Substitutions in an antibody Fv against a Stentor coeruleus BAH domain-containing protein

The starting design is an antibody Fv modelled against a BAH domain-containing protein from Stentor coeruleus, with heavy and light loops sharing the interface. All structures and binding effects here are computed predictions, however plausible, and none has been measured.

Target sequence: MSISMIRKKIEYKKVIINSETYRVGDSVKINERKDDCLYAEILSFWQDGLKPDAYAKVRWYFKPSEIFEEIPDFISAAELMTSNVEQNITVQSIYDRVTVLNLSDYHENDLVDDNIMFSRSLYDPRLKVLRPPLSQWKRVCVCESILNPDEVYVGCDGCFGFFHPECVIAPDDKEYICDKCSKAQKN

Starting design: VH: QVQLQQSGPELVRPGVSVKISCKGSGYTFTDSLMHWVKQSHAKSLEWIGVFTVKKGNANYNQKFKGRATMTVDKSSSTAYMELARLTSEDSAIYYCARNDILTADDRILEYWGQGTSVTVSS VL: DIVLTQSPASLAVSLGQRATISCRASESLDYRLVDQLNWFQQKPGQPPKLLISAADVRRSGVPARFIGSGSGTDFSLNIHPVEEDDTAMYFCQQNLKLPRTFGGGTKLEIK

Co-folded model of the target and the binder:
Amino acid sequence: MSISMIRKKIEYKKVIINSETYRVGDSVKINERKDDCLYAEILSFWQDGLKPDAYAKVRWYFKPSEIFEEIPDFISAAELMTSNVEQNITVQSIYDRVTVLNLSDYHENDLVDDNIMFSRSLYDPRLKVLRPPLSQWKRVCVCESILNPDEVYVGCDGCFGFFHPECVIAPDDKEYICDKCSKAQKN
Amino acid sequence: QVQLQQSGPELVRPGVSVKISCKGSGYTFTDSLMHWVKQSHAKSLEWIGVFTVKKGNANYNQKFKGRATMTVDKSSSTAYMELARLTSEDSAIYYCARNDILTADDRILEYWGQGTSVTVSS
Amino acid sequence: DIVLTQSPASLAVSLGQRATISCRASESLDYRLVDQLNWFQQKPGQPPKLLISAADVRRSGVPARFIGSGSGTDFSLNIHPVEEDDTAMYFCQQNLKLPRTFGGGTKLEIK
């Protein structure tokens, strides 16, 4: 008669990998292929109590290259989509941290760092949709193009809207007031 | 309502070209991807390629690259597919199909034209 | 290219019974826990119509009697109960890699 072993799932709030500490809530780079990087948020760490390997439950980010056959011009080089896809991976697949901001924080801080990314939409890979959809993404300038934080904009001191330098005439060394704000002052 | 209206049947001799049109209505033409698909009389379906209307970029199935040319006329909301150096194996029904470029899922073919029959006489 | 093999090539089913169509892929269609497989219906004289995406997600307006299932390399479309209007060709199509490829098709007839 064999005695059944009771196996216990042990959860952790942090792990140490190659002298680096990773915590639940961190966004990380995942090395699943030699010449490609995936991105995920850590939801939990756990271990089967009888096995040496530790696991991370993650929620995947998606790159624009995984969603679009041809990436639209308004998509930033630092852009990720959040998702509702959760998966367990071995902790040894984690090799770096990344910061994933929202759009406004990323744009306002004018950050240029390979390890700082942002997201403005969730991708549902089963339905193959974005939430919010592209039609609801914030548009700027007189040309009403979707905001791309990789582009250079002139700010209106009246409404704090963003305008392409080639779409408006902005004075050097002076505050810029857009046409809409100029007309509102007259009324 | 999205509608794709294709040009009528073609009967051609081997070695010539055929140019098929696909006129779109009920949507913003420049916000779409236009796909082309071949259906042989054996009922098999082959993807020819996709054209990004706004940018004018094309991605071809290697099997058709160099023989198929996809173009658009934005002013008439019409896409074209020209197939050169026709043989009897090119006798088929050719479809246009589209996705909205503003959706995240431009890989799903959700709207189709009625098809254009091309017959290459032997 | 990814090869999709459908079976059977032809199938005759009585009204109200179950029709089962199989599709096997030459490689896994899984991408991060979502299977990149679509099902199309093509009625005589009509273009294909998308029924199911992501192996099991019915598109808007598609009746509940159409059920997609399977994962990885093996997929099926079940139609239950079969109705007269279901007479058509059915194709699976992979959406994982370029070029997009289709199965050879299955003809469903109501006997």

Numbering is sequential along each chain. Antibody residues are labelled heavy or light, and unlabelled residues are the target's. CDR-H3 spans F68, E69 and a patch formed by Y123, K128, V129, L130 and L134, while CDR-H2 meets E70 to D73. CDR-L1 lies over W60, F62, E66 and Q87, CDR-L2 covers R126, and CDR-L3 reaches E69. Each variant is made from, and compared with, the best design so far, called the working design.

Variant 1 combines A to Y at heavy position 104 with R to N at light position 32. The modelled interaction gets much weaker. Heavy A104 sat against Y123, V129 and L130, while light R32 lay on W60 and F62, hydrogen bonded to the Y61 backbone and formed a salt bridge with E66. No reliable pose emerges, so added bulk and lost charge both remain possible causes.

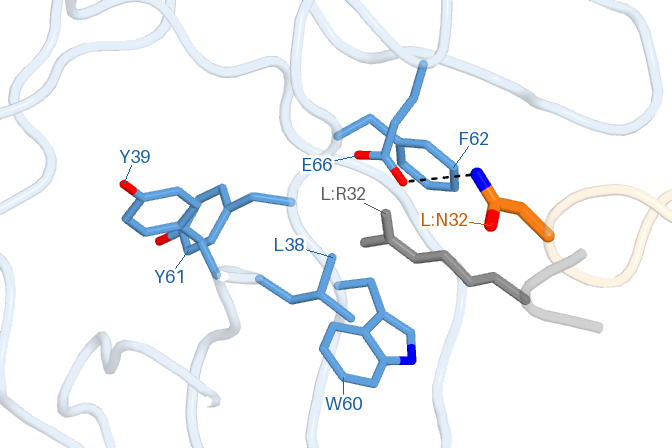
R to N at light position 32 near W60, Y61, F62 and E66, with the old side chain gray, the new one orange and target residues blue. Each close-up shows one of several predicted models, with close polar atoms joined by dashes; the discussion ignores those that don't recur across predictions.

Variant 2 has L to Q at heavy position 102 and A to I at heavy position 104. Predicted binding is about unchanged. Heavy Q102 gives up L134, whereas heavy I104 trades Y123 for I67, F68 and L134 and adds a backbone hydrogen bond with K128. Gains and losses may cancel, and the starting design stays.

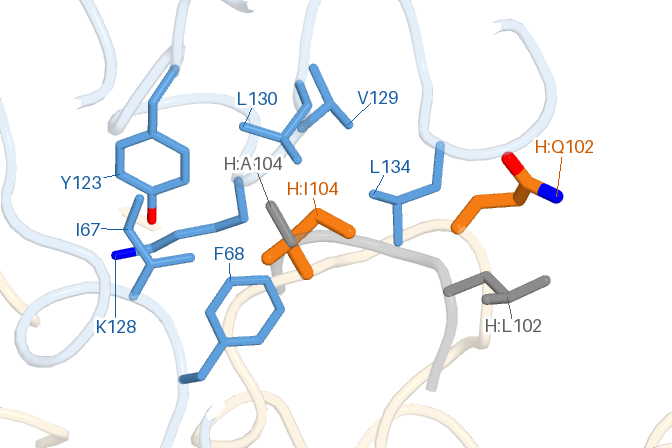
L to Q at heavy position 102 and A to I at heavy position 104, with F68, K128, V129 and L134.

Variant 3, L to Y at light position 33, is predicted to impair binding severely. The leucine rested against Q87, and with tyrosine the complex cannot be placed with confidence. The ring is perhaps too large for this site.

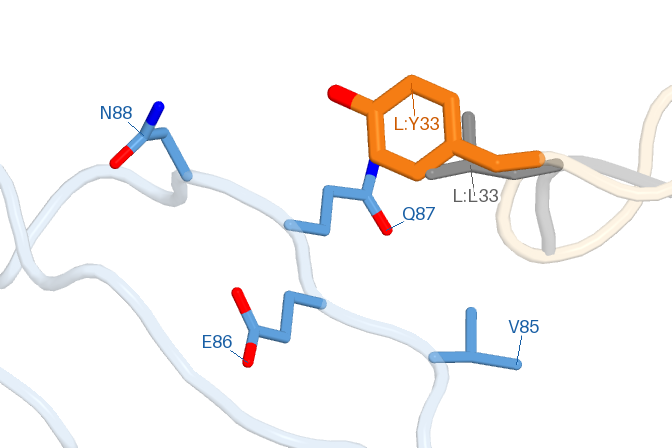
L to Y at light position 33 beside V85, E86 and Q87.

Variant 4 substitutes D to N at heavy position 106 and is predicted to improve binding. The aspartate hydrogen bonded to the E69 backbone but brought a negative charge close to that glutamate. Asparagine keeps the bond and the F68 contact, probably relieving repulsion. Heavy R107 also gains a hydrogen bond to the S65 backbone and escapes the like charge of K128, while heavy L102 leaves L134. This becomes the working design.

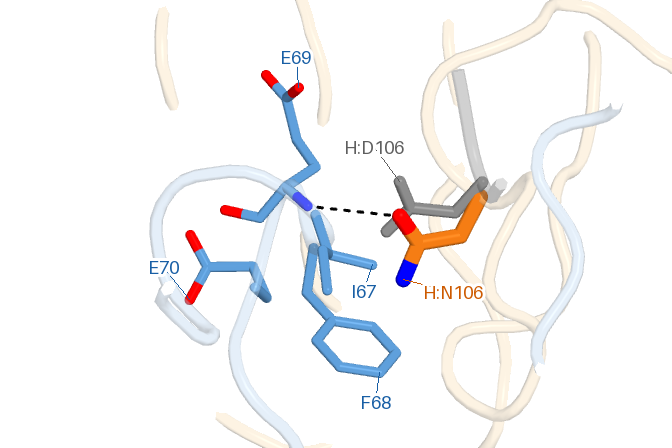
D to N at heavy position 106 beside F68 and E69.

Variant 5 pairs L to S at heavy position 102 with Y to R at light position 31. The modelled interaction weakens sharply. Heavy L102 had settled against P72 and F74, and light Y31 hydrogen bonded to E66. Arginine could in principle pair with E66, but there is no dependable pose to show what either substitution does.

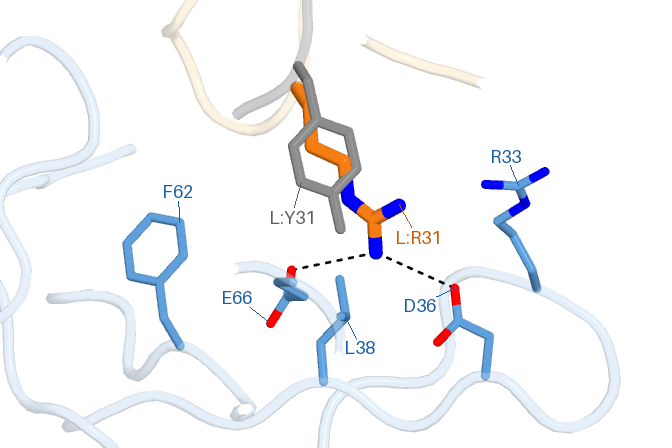
Y to R at light position 31 near R33, F62 and E66.

Variant 6, L to T at light position 33, leaves predicted binding much as it was. Threonine touches V85 and Q87 just as leucine does, suggesting that a smaller side chain suffices. Leucine is retained.

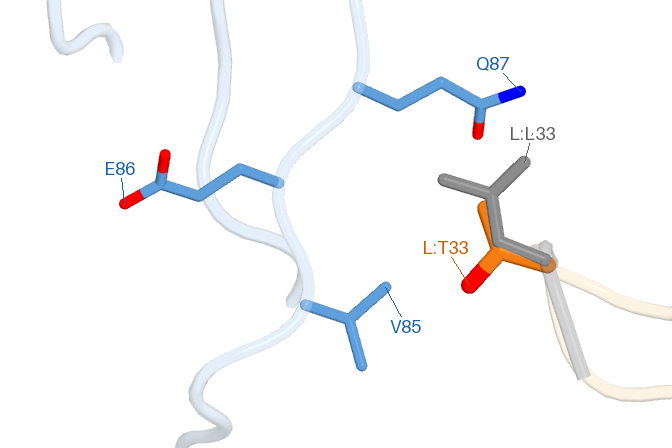
L to T at light position 33 beside V85 and Q87.

Variant 7 carries K to R at heavy position 55 and I to T at heavy position 101. The pair is predicted to diminish binding greatly. Heavy K55 formed a salt bridge with E70, and heavy I101 only grazed F68, E70 and P72. The new pose is uncertain, and the old contacts do not explain so large a loss.

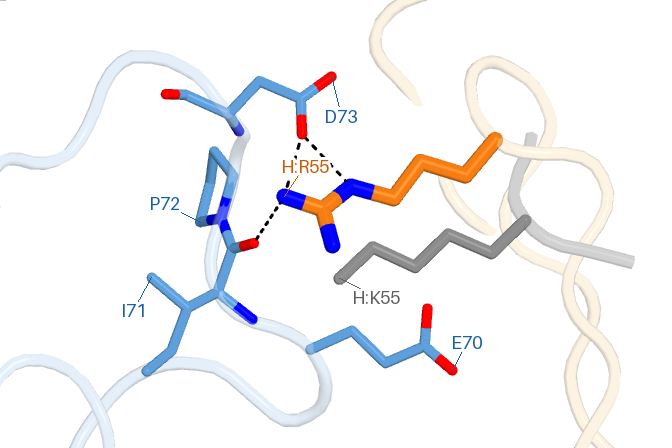
K to R at heavy position 55 near E70, P72 and D73.

Variant 8 makes L to F at heavy position 102 and L to I at light position 33, and the modelled interaction gets weaker. Heavy F102 keeps F74 but swaps P72 for L134, light I33 loses V85, and heavy R107 releases the S65 backbone. Shape may matter here, since both sites stay hydrophobic.

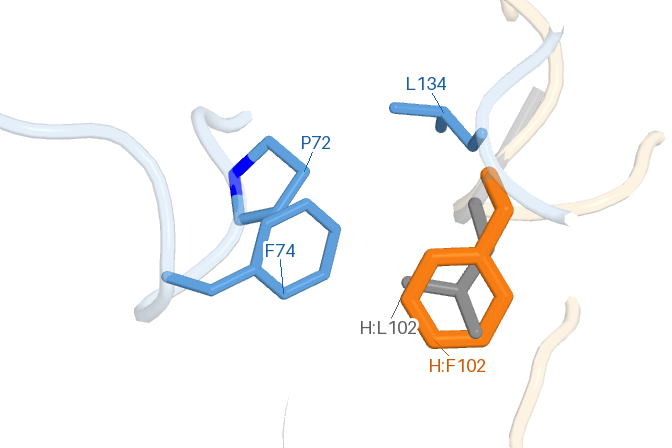
L to F at heavy position 102 with P72, F74 and L134.

Variant 9 introduces R to N at heavy position 107 and L to N at light position 33. Predicted binding falls steeply. Heavy R107 hydrogen bonded to the backbone from S65 to I67, whereas the shorter asparagine holds no lasting contact, and heavy N106 loses F68 and E69. Light N33 exchanges V85 for a hydrogen bond to the E86 backbone. The loosened CDR-H3 is a plausible cause, though neither substitution is isolated.

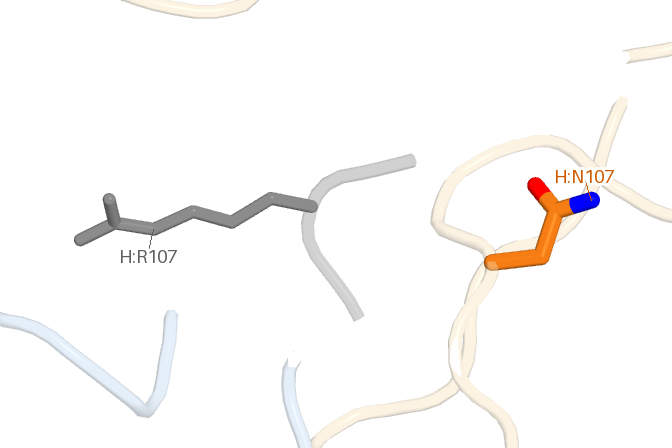
R to N at heavy position 107, with the earlier binder overlaid on the new pose and no target residues drawn.

Variant 10 joins T to Y at heavy position 52 with L to K at light position 98. Together they are predicted to boost binding. Heavy T52 touched only E70, while the longer tyrosine also reaches E69 and hydrogen bonds to it. Light L98 hardly met E69, but lysine forms a salt bridge with it. Both suit a carboxylate, so either may be responsible, and both enter the working design.

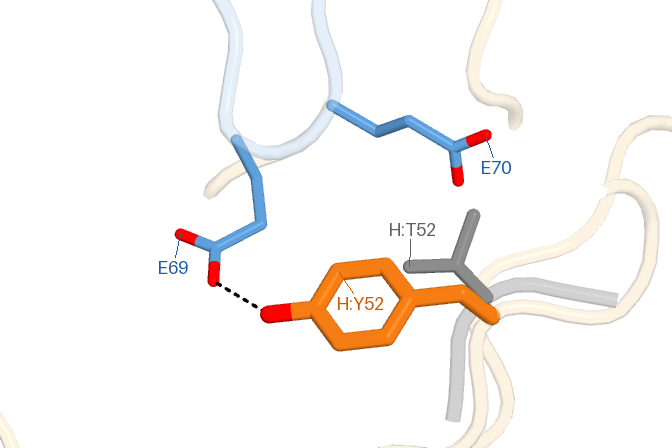
T to Y at heavy position 52 beside E69 and E70.

Variant 11 has R to Y at heavy position 107 and V to Q at light position 57. The modelled interaction gets far weaker. Heavy Y107 still lies against E69 but lacks the positive charge and the S65 backbone bond. Light Q57 keeps R126 and adds L127, so suspicion falls mainly on the heavy substitution.

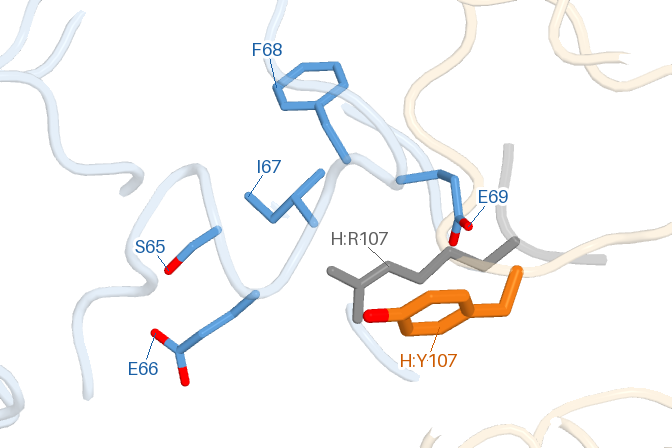
R to Y at heavy position 107 along S65 to E69.

Variant 12, Y to F at light position 31, is predicted to diminish binding. The ring still meets E66 and now touches F62, but the hydrogen bond to E66 goes with the hydroxyl. Heavy Y52 also loses E69, and heavy K55 shifts from E70 to I71 and D73. The hydroxyl may help position the wider interface.

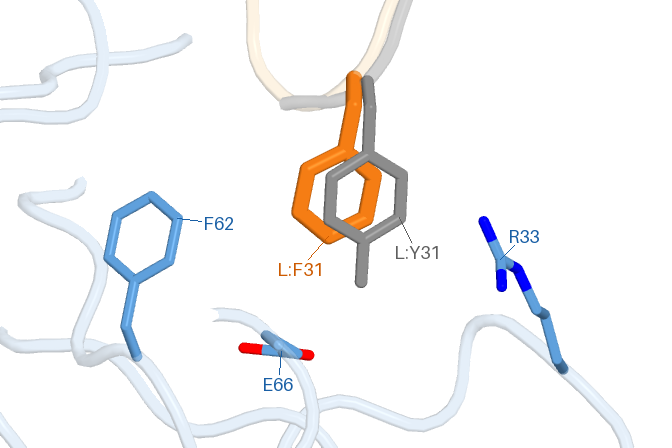
Y to F at light position 31 near F62 and E66.

Variant 13 substitutes R to W at light position 32, which is predicted to impair binding heavily. Arginine lay across L38, W60 and F62 while bonding to the Y61 backbone and E66. Tryptophan yields no trustworthy pose. Despite its aromatic surroundings, this site seems to need a flexible chain with a positive tip.

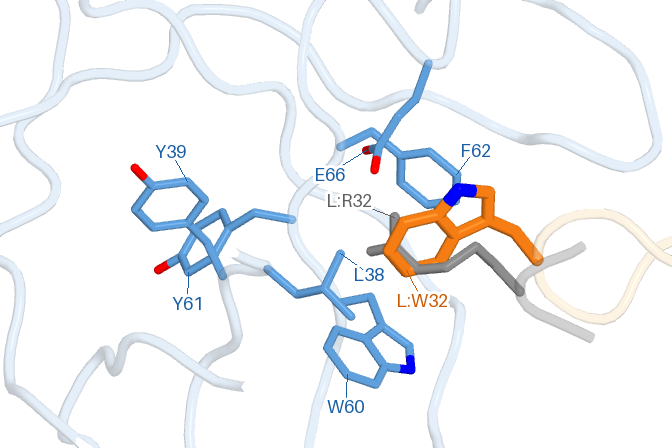
R to W at light position 32 among L38, W60, F62 and E66.

Variant 14 combines T to S at heavy position 103 with N to D at heavy position 106. The modelled interaction gets weaker. Heavy S103, like the threonine, only brushes F68 and L134. Heavy D106 keeps the backbone bond but returns a negative charge beside E69, and heavy R107 loses its S65 bond. This mirrors variant 4 and points to the aspartate.

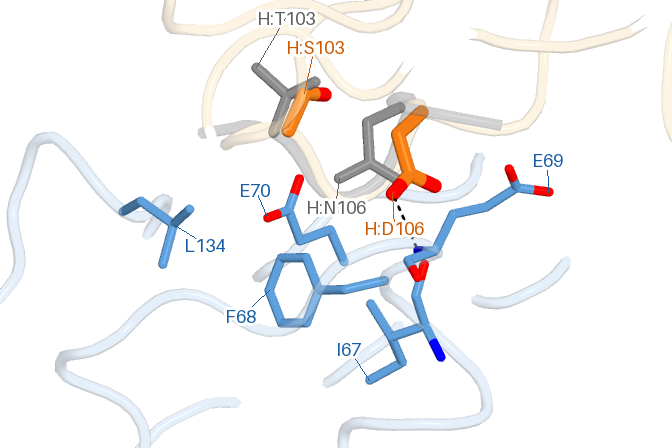
T to S at heavy position 103 and N to D at heavy position 106, with F68, E69 and L134.

Variant 15 makes R to K at both heavy position 107 and light position 32, and the modelled interaction gets stronger. Heavy K107 keeps the S65 bond and E69 contact and adds F68. Light K32 preserves the arginine's contacts, including the E66 salt bridge. Slimmer cations may fit better, although such similar contacts explain little of the gain. Both lysines join the working design.

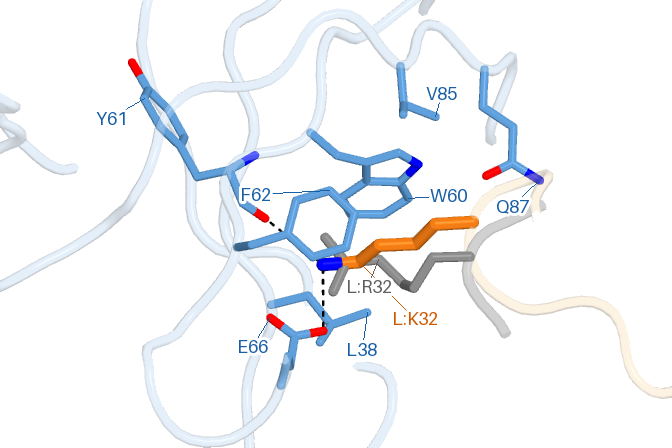
R to K at light position 32 among W60, Y61, F62 and E66.

Variant 16 pairs Y to F at light position 31 with Q to E at light position 36. Predicted binding holds roughly level. Light F31 again forfeits the E66 hydrogen bond, and heavy Y52 again loses E69. Light E36 turns a marginal contact with K128 into a salt bridge, which may compensate. Neither substitution is kept.

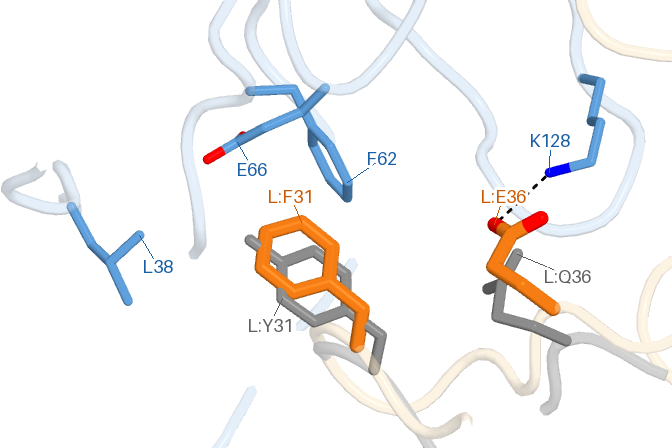
Y to F at light position 31 and Q to E at light position 36, with F62, E66 and K128.

Variant 17, D to S at heavy position 105, is predicted to impair binding. Aspartate rested against K128, which serine scarcely reaches, and heavy I101 and heavy L102 lose E70 and P72 respectively. An acid near this lysine may steady the loop even without a salt bridge, and the aspartate stays.

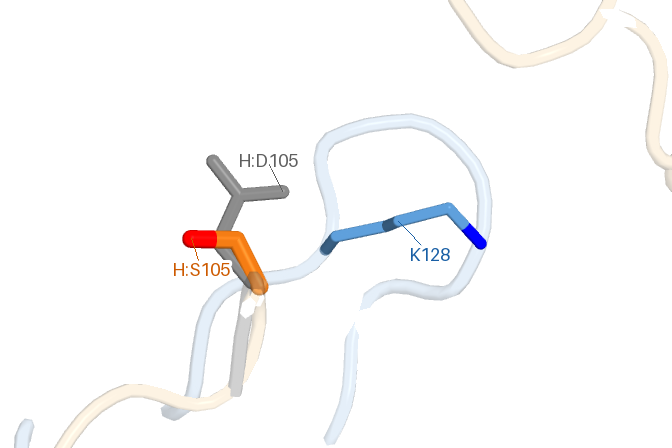
D to S at heavy position 105 beside K128.

The best design overall is variant 15, carrying heavy Y52, N106 and K107 and light K32 and K98. It is predicted to bind far better than the start, with a confidently modelled interface.

Final design: VH: QVQLQQSGPELVRPGVSVKISCKGSGYTFTDSLMHWVKQSHAKSLEWIGVFYVKKGNANYNQKFKGRATMTVDKSSSTAYMELARLTSEDSAIYYCARNDILTADNKILEYWGQGTSVTVSS VL: DIVLTQSPASLAVSLGQRATISCRASESLDYKLVDQLNWFQQKPGQPPKLLISAADVRRSGVPARFIGSGSGTDFSLNIHPVEEDDTAMYFCQQNLKKPRTFGGGTKLEIK

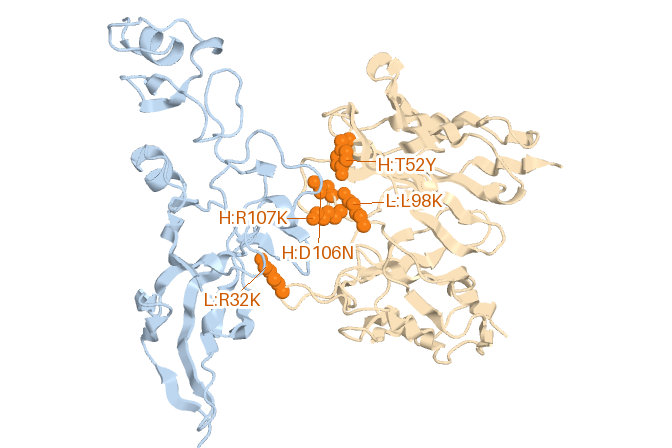
The final complex, with the target pale blue, the binder pale orange and side chains that differ from the start as orange spheres.

The predictions favor hydrogen bond donors and positive charges around the target's acidic E66, E69 and E70. E69 is served by tyrosine at heavy 52, neutral asparagine at heavy 106, and cations at light 98 and 100. Long, positive side chains suit light 32, which crosses W60 and F62 to E66, and heavy 107, which reaches the S65 backbone, with lysines favored as a pair. Light 31 does best with tyrosine's hydroxyl.

The basic side of the site is met by aspartates, heavy D105 at K128 and light D56 at R126. Hydrophobic contact comes from heavy L102 on P72 and F74 and heavy A104 on Y123, V129 and L130, while light 33 accepts leucine or threonine. The predictions argue against an acid at heavy 106, tryptophan at light 32, tyrosine at light 33 and serine at heavy 105, and less directly against removing the positive charge at heavy 107.